# Variants of an antibody Fv against an ERCC4 domain-containing protein

The target was an ERCC4 domain-containing protein from Eubacteriales, possibly a single domain of it, with the sequence: MVDWCAEHGVIILPQYLPAGDYTLLDGNAIVDRKDNILELYKDFAGSQNRESYENAALLTQMAGKQLVYVIGTTPDNRVEQISDLCCWQFTIKNQTFIGTHLYQQVLRHQAMYPHISFVFAKREELCQTIWDTLSK

The site combined loop, helix and strand surfaces. The binder was an antibody Fv that began as: VH: QVQLVQSGAEVKKPGASVKVSCKASGYSTGIVFNHWVRQAPGQGLEWMGRIVILDAATKYAPRLQDRVTMTRDTSTSTVYMELSSLRSEDTAVYYCARWVPDEPGDFYWGQGTTVTVSS VL: DVVMTQSPLSLPVTLGQPASISCKSSQSLQLSDGINGLNWFQQRPGQSPRRLIYEASNRDSGVPDRFSGSGSGTDFTLKISRVEAEDVGVYYCMQHKNAKFTFGQGTRLEIK

Computed backbone of the complex, before any changes:
Amino acid sequence: MVDWCAEHGVIILPQYLPAGDYTLLDGNAIVDRKDNILELYKDFAGSQNRESYENAALLTQMAGKQLVYVIGTTPDNRVEQISDLCCWQFTIKNQTFIGTHLYQQVLRHQAMYPHISFVFAKREELCQTIWDTLSK
Amino acid sequence: QVQLVQSGAEVKKPGASVKVSCKASGYSTGIVFNHWVRQAPGQGLEWMGRIVILDAATKYAPRLQDRVTMTRDTSTSTVYMELSSLRSEDTAVYYCARWVPDEPGDFYWGQGTTVTVSS
Amino acid sequence: DVVMTQSPLSLPVTLGQPASISCKSSQSLQLSDGINGLNWFQQRPGQSPRRLIYEASNRDSGVPDRFSGSGSGTDFTLKISRVEAEDVGVYYCMQHKNAKFTFGQGTRLEIK
């Protein structure tokens, strides 16, 4: 992201945010960046991070802002929309992560927090997608 | 065991629309995908699109996306495929298929619905 | 876009002899842990398709053991150890890796 900002004449300031990874000072959106679907899985389907992501949903709601998850994808498992998560599967070492559980948790989260959305972007377009989402 | 029963054969004129139904009987415990696949006379199988029953989310084949609409009615366990602006090349048997990704041994086809488009 | 290519497209076989059908994909169909999103279907004349093999090598319920599937990645094979008269029809491979189906062109199996 830093290199992308330098190439496009965008000023980026590293600061702590109580929710999300990126925002514009006067923007209506907060972006939470996920480099891949496994990162999304750990947050929404993993047992240990649920309280943190529910707090982010509440904080952004109270601030009156949209919370947008921008998730990077690769050609070997291209997900373009939430329902494509049902066929996503990932195995590392002895653990398999199942996309149907993630899909159900994402749907539940959107139902509880209508200001939250999920955008899937090719890895090479991730920074541009984050910028486009913030600058709306 | 799941059975898929489709609506009866239809004859249409070019420019009309057709809406084919597919009713499921039986029980599935997982996330259900309903796919639509057509087969022109003497031709292979062509995927048209699919709908996820849980949230009605759809994905359509790019060649058809401007003319096809898929919907579902959970109260009657029925899915629908509507194809508009019909052409003679849309003459085919239209199949519904039900697939549960979490239960890979569960895959079912409907009996097919013949749609004939003639002037 | 995944392209599925079957060979041969026409397969005349003597009754009781083995048959072999090839399916190649333009992309790897491997999902995870050696699992491949590749199915085989049989369509007898005048009937709906019937699944024979799922995940490249697993026989579906009620499929005779003379049918077997093998392969991984981009190359897959359906074998019939001894062709019977009831095996006449068209055989399709199908991938489902990206929540959509892509079918091969079909292989017409006929008895000589």
């Amino acid at each position: 992201m830093v290199d992308w900002c330098a190439e496009h004449g965008v000023i980026i300031l590293p600061q702590y945010l109580p929710a999300g990874d990126y925002t514009l000072l006067d923007g209506n959106a907060i972006v939470d960046r996920k480099d891949n679907i496994l990162e999304l899985y750990k947050d929404f389907a993993g047992s240990q991070n649920r309280e943190s992501y529910e707090n982010a949903a509440l904080l952004t709601q109270m601030a009156g802002k949209q919370l947008v998850y921008v998730i990077g994808t690769t050609p070997d498992n291209r997900v373009e929309q939430i329902s494509d998560l049902c066929c996503w599967q990932f195995t590392i070492k002895n653990q398999t992560f199942i996309g149907t559980h993630l899909y159900q948790q994402v749907l539940r989260h959107q139902a509880m927090y209508p200001h939250i959305s999920f955008v899937f972007a090719k890895r090479e377009e991730l920074c541009q997608t984050i910028w486009d989402t913030l600058s709306k | 065991q799941v059975q898929l029963v489709q609506s009866g054969a239809e004859v249409k004129k070019p420019g009309a629309s057709v809406k084919v139904s597919c009713k499921a009987s039986g029980y599935s415990t997982g996330i259900v995908f309903n796919h639509w696949v057509r087969q022109a006379p003497g031709q292979g199988l062509e995927w048209m699109g699919r709908i996820v029953i849980l949230d009605a989310a759809t994905k359509y084949a790019p060649r058809l996306q401007d003319r096809v609409t898929m919907t579902r009615d959970t109260s009657t366990s029925t899915v629908y495929m509507e194809l508009s602006s019909l052409r003679s090349e849309d003459t085919a048997v239209y199949y519904c298929a039900r697939w549960v990704p979490d239960e890979p041994g569960d895959f079912y086809w409907g009996q097919g619905t013949t749609v004939t488009v003639s002037s | 876009d995944v392209v599925m290519t079957q060979s041969p497209l026409s397969l005349p076989v003597t009754l009781g002899q083995p048959a072999s059908i090839s399916c190649k994909s333009s992309q790897s169909l491997q999902l995870s842990d050696g699992i491949n999103g590749l199915n085989w279907f049989q369509q007898r004349p005048g009937q709906s398709p019937r699944r024979l093999i799922y995940e490249a090598s697993n026989r579906d319920s009620g499929v005779p053991d003379r049918f077997s599937g093998s392969g991984s990645g981009t190359d897959f094979t359906l074998k019939i150890s001894r062709v019977e008269a009831e095996d006449v029809g068209v055989y399709y491979c199908m991938q489902h890796k990206n929540a959509k189906f892509t079918f091969g062109q079909g292989t017409r199996l006929e008895i000589k």

All structures and outcomes here reflect computed predictions of the interface, and none came from an experiment. Binder residues carry the prefix H: (heavy chain) or L: (light chain), target residues carry none, and numbering is sequential along each chain.

In the starting model, the heavy chain covered the helical residues S83, D84, C86, C87, T100, Y103, Q104 and L107, along with loop residue Q81. The light chain met loop residue D76 and strand residues Q89 and T91. Each variant was made from the best design so far, the incumbent, and compared with it.

1. The mutation was A to Y at position L:99 in CDR-L3, where alanine grazed D84 and C87. It probably left the binder holding the target far less tightly. No reliable pose emerged, so the new contacts were unknown. A phenol ring may have been too large for the space beside this helix.

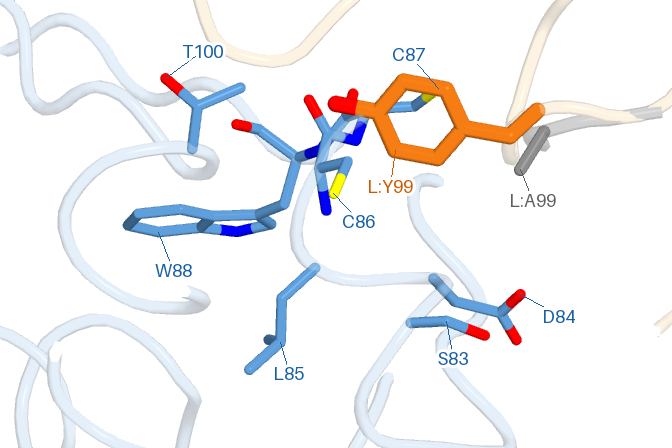
A to Y at L:99, overlaid on the earlier design's pose near D84, C86 and C87, with the old side chain gray, the new one orange and target residues blue. Only one of the repeated predictions is pictured each time, with dashes for its possible hydrogen bonds; the description keeps to bonds found in a majority of the models.

2. A to R at position H:57 replaced a CDR-H2 alanine in light contact with S83. The mutation rendered the binder much less potent in predicted binding. The complex could not be modelled with confidence, but a long, charged side chain plausibly fitted poorly where a methyl group had been.

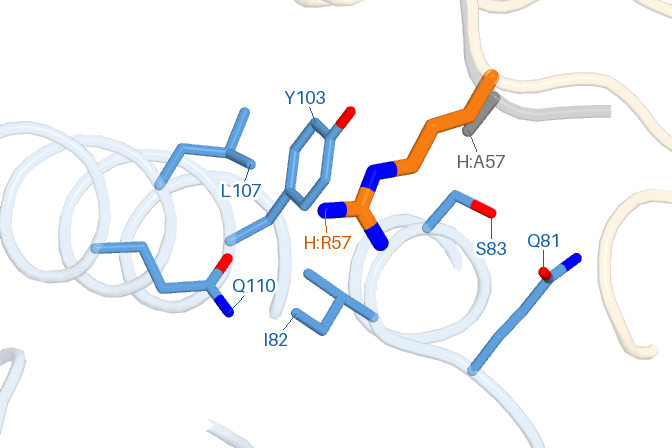
A to R at H:57, shown with I82, S83, Y103 and L107.

3. A to L at position L:99 put a branched aliphatic group in place of the alanine bordering D84 and C87. The computed outcome for binding was a decline. The pose was again uncertain. Leucine cost less than tyrosine had, consistent with a confined position where the penalty grew with size.

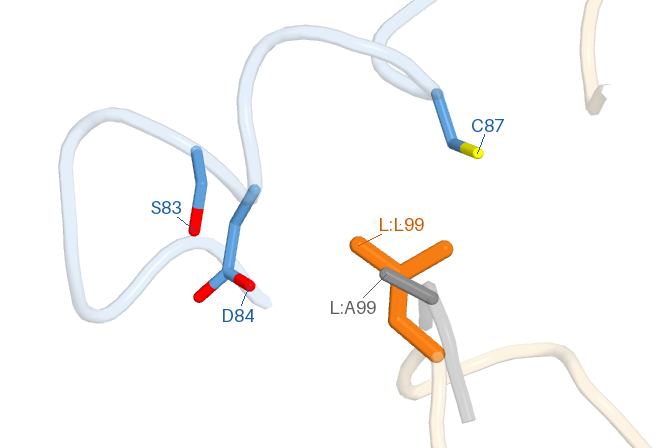
A to L at L:99, shown with S83, D84 and C87.

4. L to K at position L:31 altered a CDR-L1 leucine that only brushed Q89. Of the incumbent and this variant, the better predicted binder was the variant, and the mutation was carried forward. Lysine also touched Q89 only lightly, but L:S32 gained packing against T91 and L:D33 a hydrogen bond to Q89. A polar side chain may have helped the loop settle against the strand, with the benefit arriving through its neighbours.

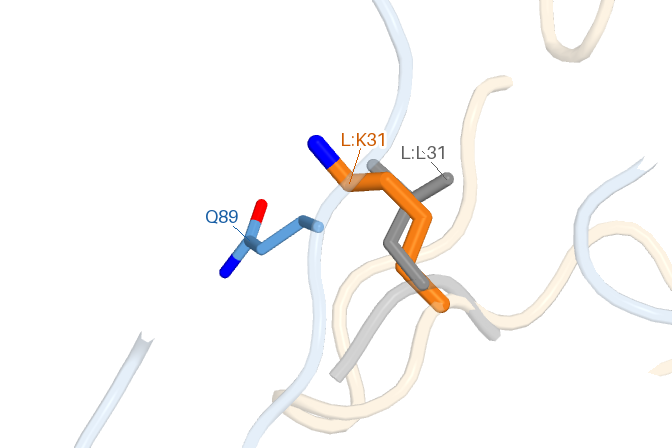
L to K at L:31, shown with Q89.

5. N to H at position L:98 changed a CDR-L3 asparagine in marginal contact with R78 and D84. Predicted binding improved, and the variant became the incumbent. Histidine lay lightly against P75, D76 and R78. Elsewhere, L:S32 gained a hydrogen bond to Q89, while H:L54 and H:D55 lost packing against Y103. The imidazole ring may have suited the target loop better, although such faint contacts offered only a partial explanation.

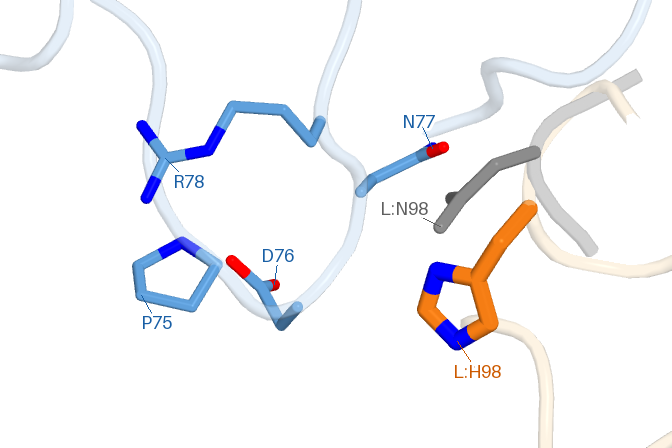
N to H at L:98, shown with P75, D76, N77 and R78.

6. S to Y at position L:32 was combined with D to S at position L:33. The serine had packed against F90 and T91 and formed hydrogen bonds with Q89 and T91, including the T91 backbone, while the aspartate had hydrogen-bonded to Q89. The pair was predicted to leave the binder less tightly bound. L:Y32 rested against D76, N77 and F90, and L:S33 both packed against Q89 and hydrogen-bonded to it. L:K97 gained packing with D76, whereas L:K31 lost its packing with Q89. The new aromatic contacts probably did not repay the serine's lost hydrogen bonds, though neither mutation was tested alone.

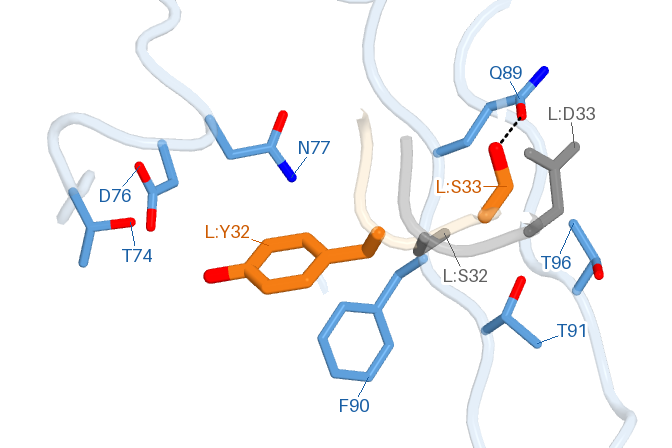
S to Y at L:32 and D to S at L:33, shown with D76, N77, Q89, F90 and T91.

7. I to F at position H:31 replaced a CDR-H1 isoleucine nestled among C86, T100, Y103 and Q104. In the prediction, this rendered the Fv a far less potent binder. Phenylalanine touched the same four residues, and L:S32 lost its hydrogen bond to Q89. The contacts alone did not explain so large a drop; a rigid ring may have fitted between the helices less well than a compact, branched chain.

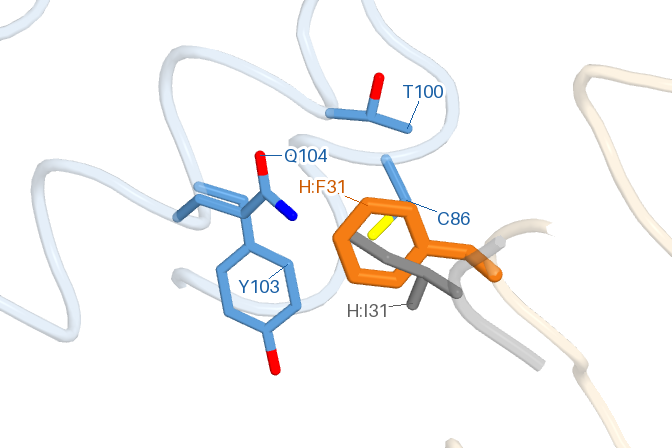
I to F at H:31, shown with C86, T100, Y103 and Q104.

8. Two mutations were made together, T to S at position H:29 and H to N at position L:96. Neither original residue touched the target consistently. The outcome for modelled binding was essentially no change, and the incumbent stayed. The replacements also lacked stable contacts, although L:H98 gained packing against R78. Both positions seemed tolerant of these modest substitutions, presumably because they lay outside the contact surface.

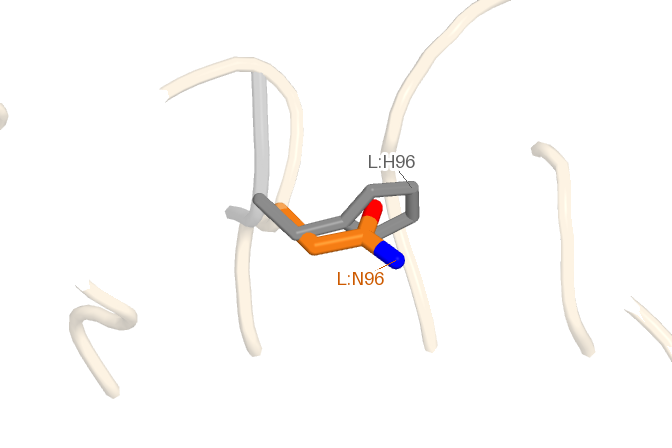
H to N at L:96, with no target residue near enough to be drawn.

9. D to N at position H:55 neutralized a CDR-H2 aspartate that hydrogen-bonded to Y103 and leaned against L107. Of the two designs, the incumbent was by far the better predicted binder. The variant had no dependable pose. Because the side chains are similar in size, the loss suggested a need for the carboxylate, a stronger acceptor than an amide for a tyrosine hydroxyl.

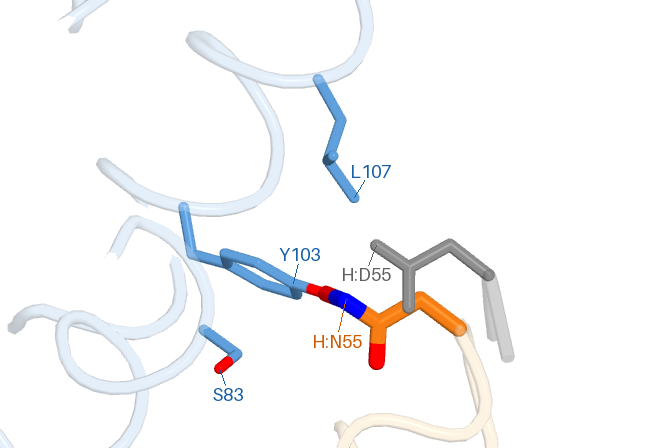
D to N at H:55, shown with S83, Y103 and L107.

10. L to I at position H:54 was paired with D to G at position H:102. The leucine had contacted L107, and the CDR-H3 aspartate had engaged T100 through packing and a hydrogen bond. Computed binding held about level, and neither mutation was kept. Isoleucine preserved the L107 contact, while glycine made no lasting contact. Packing against C86 passed from H:I31 to H:W99, and L:S32 lost its hydrogen bond to Q89. The bond to T100 therefore appeared dispensable, unless the other changes offset its loss.

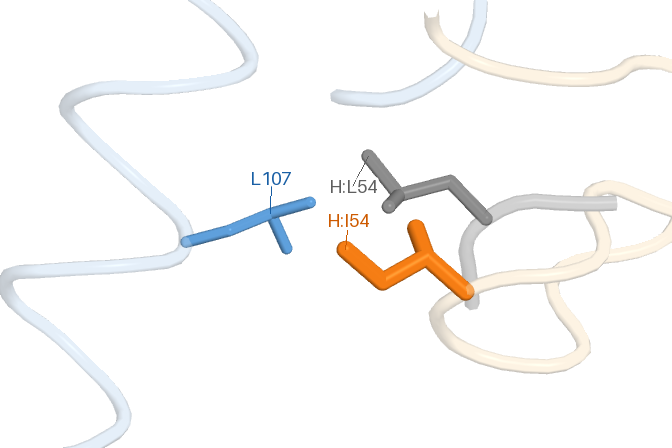
L to I at H:54, shown with L107.

11. A to R at position H:57 was made in the current incumbent, where the alanine skimmed S83 and Y103. The expected result was much looser binding. This time arginine could be placed, lying against I82 and S83, and the hydrogen bond from L:S32 to Q89 disappeared. Arginine found no salt-bridge partner on the target, so crowding or an unpaired charge may have caused the decline in both backgrounds.

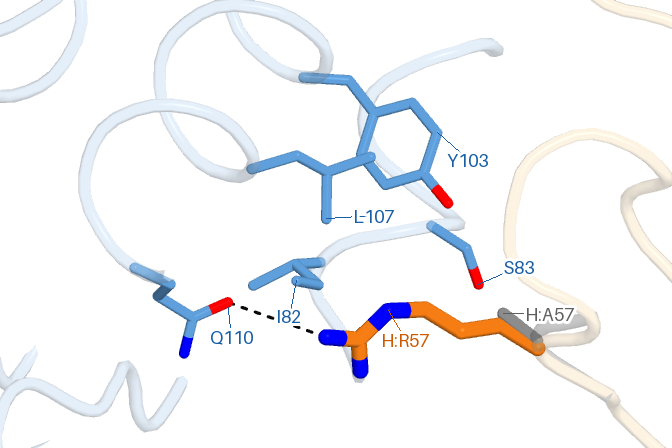
A to R at H:57, shown with I82, S83, Y103, L107 and Q110.

12. H to N at position L:96 was combined with K to R at position L:100. Neither CDR-L3 residue had maintained contact with the target. The mutations rendered the binder more potent in predicted binding, and both were carried forward. L:R100 formed a salt bridge with E80, L:N96 still made no regular contact, and L:S32 lost its hydrogen bond to Q89. Arginine, whose broad guanidinium group pairs well with carboxylates, was the likelier contributor given the neutral result of variant 8, but it was never tested alone.

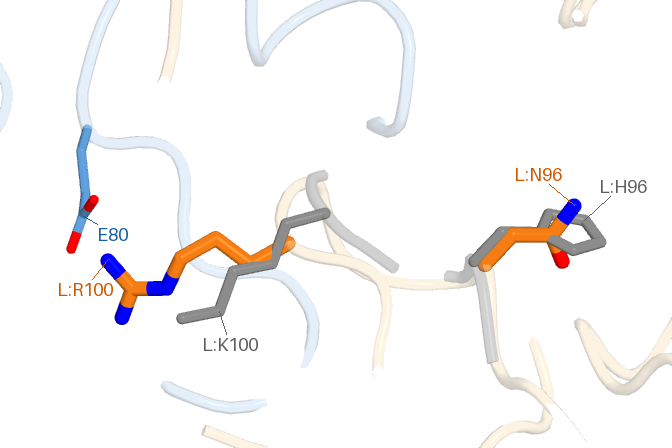
K to R at L:100 and H to N at L:96, shown with E80.

13. The mutations were K to L at position L:97 and H to N at position L:98. The lysine had hydrogen-bonded to the D76 backbone, and the histidine had lightly touched P75 through R78 and C87. The predicted outcome was a decline in binding. Both new residues packed against R78, which also gained a backbone-mediated hydrogen bond with L:S28. H:L54 gained packing with Y103 and H:W99 with C87, but H:K59 lost packing with D84, and L:S32 lost packing and a hydrogen bond with T91. Releasing D76 and reversing the mutation of variant 5 may both have contributed.

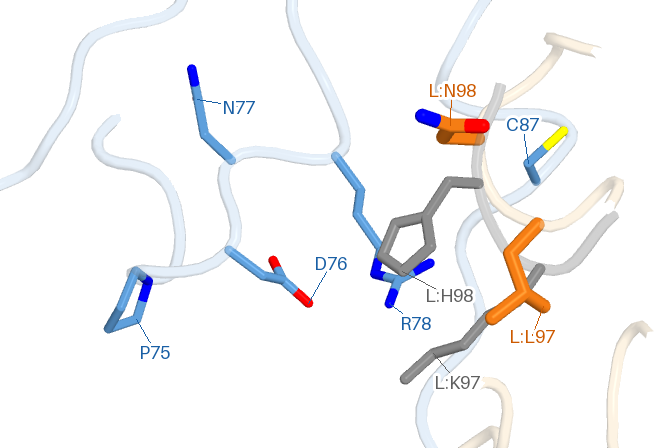
K to L at L:97 and H to N at L:98, shown with P75, D76, N77, R78 and C87.

14. R to D at position H:50 reversed the charge of a CDR-H2 arginine that hydrogen-bonded to S83 and formed a salt bridge with D84. Between variant and incumbent, the better modelled binder was the incumbent. Aspartate made no persistent target contact, the packing of H:K59 shifted from D84 to Q81, and H:W99 gained contact with C87. The likely cost was the loss of both polar interactions, perhaps compounded by repulsion from D84.

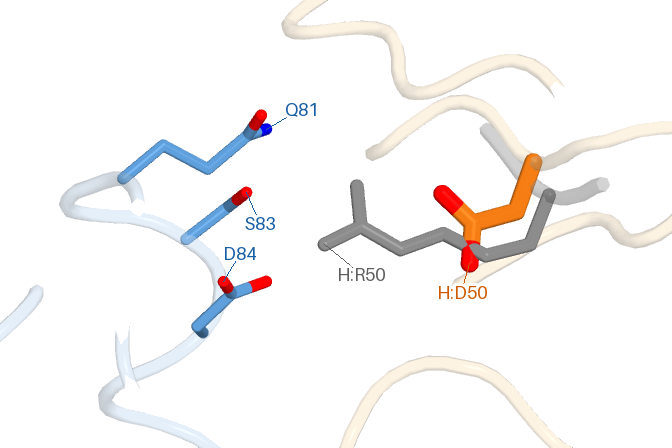
R to D at H:50, shown with Q81, S83 and D84.

The best design overall was variant 12: VH: QVQLVQSGAEVKKPGASVKVSCKASGYSTGIVFNHWVRQAPGQGLEWMGRIVILDAATKYAPRLQDRVTMTRDTSTSTVYMELSSLRSEDTAVYYCARWVPDEPGDFYWGQGTTVTVSS VL: DVVMTQSPLSLPVTLGQPASISCKSSQSLQKSDGINGLNWFQQRPGQSPRRLIYEASNRDSGVPDRFSGSGSGTDFTLKISRVEAEDVGVYYCMQNKHARFTFGQGTRLEIK

It differed from the start by L to K at L:31, H to N at L:96, N to H at L:98 and K to R at L:100. Its predicted binding was far better than that of the start, and its interface was modelled with confidence.

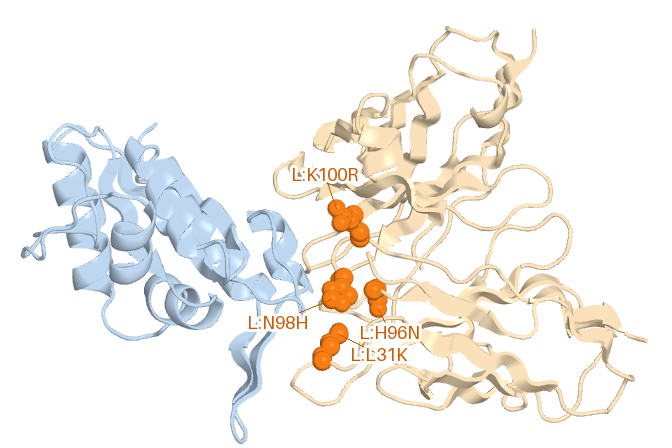
The final complex, with the target pale blue, the binder pale orange and side chains that differ from the start as orange spheres.

Against this target, the predictions favored a close hydrophobic fit to the helices, with isoleucine at H:31 among C86, T100, Y103 and Q104, accompanied by H:F33, H:V52 and a branched aliphatic residue at H:54. They favored a carboxylate at H:55 for Y103, and basic side chains at H:50, H:59 and L:100 facing E80 and D84. In the light chain, the preferred arrangement set polar L:K31, L:S32 and L:D33 along the Q89 to T91 strand, with L:K97 bonded to the D76 backbone and histidine beside it at L:98. The predictions disfavored bulky replacements for alanine at L:99, arginine at H:57, phenylalanine at H:31, an amide at H:55, an acid at H:50, and combinations that traded light-chain hydrogen bonds for added packing.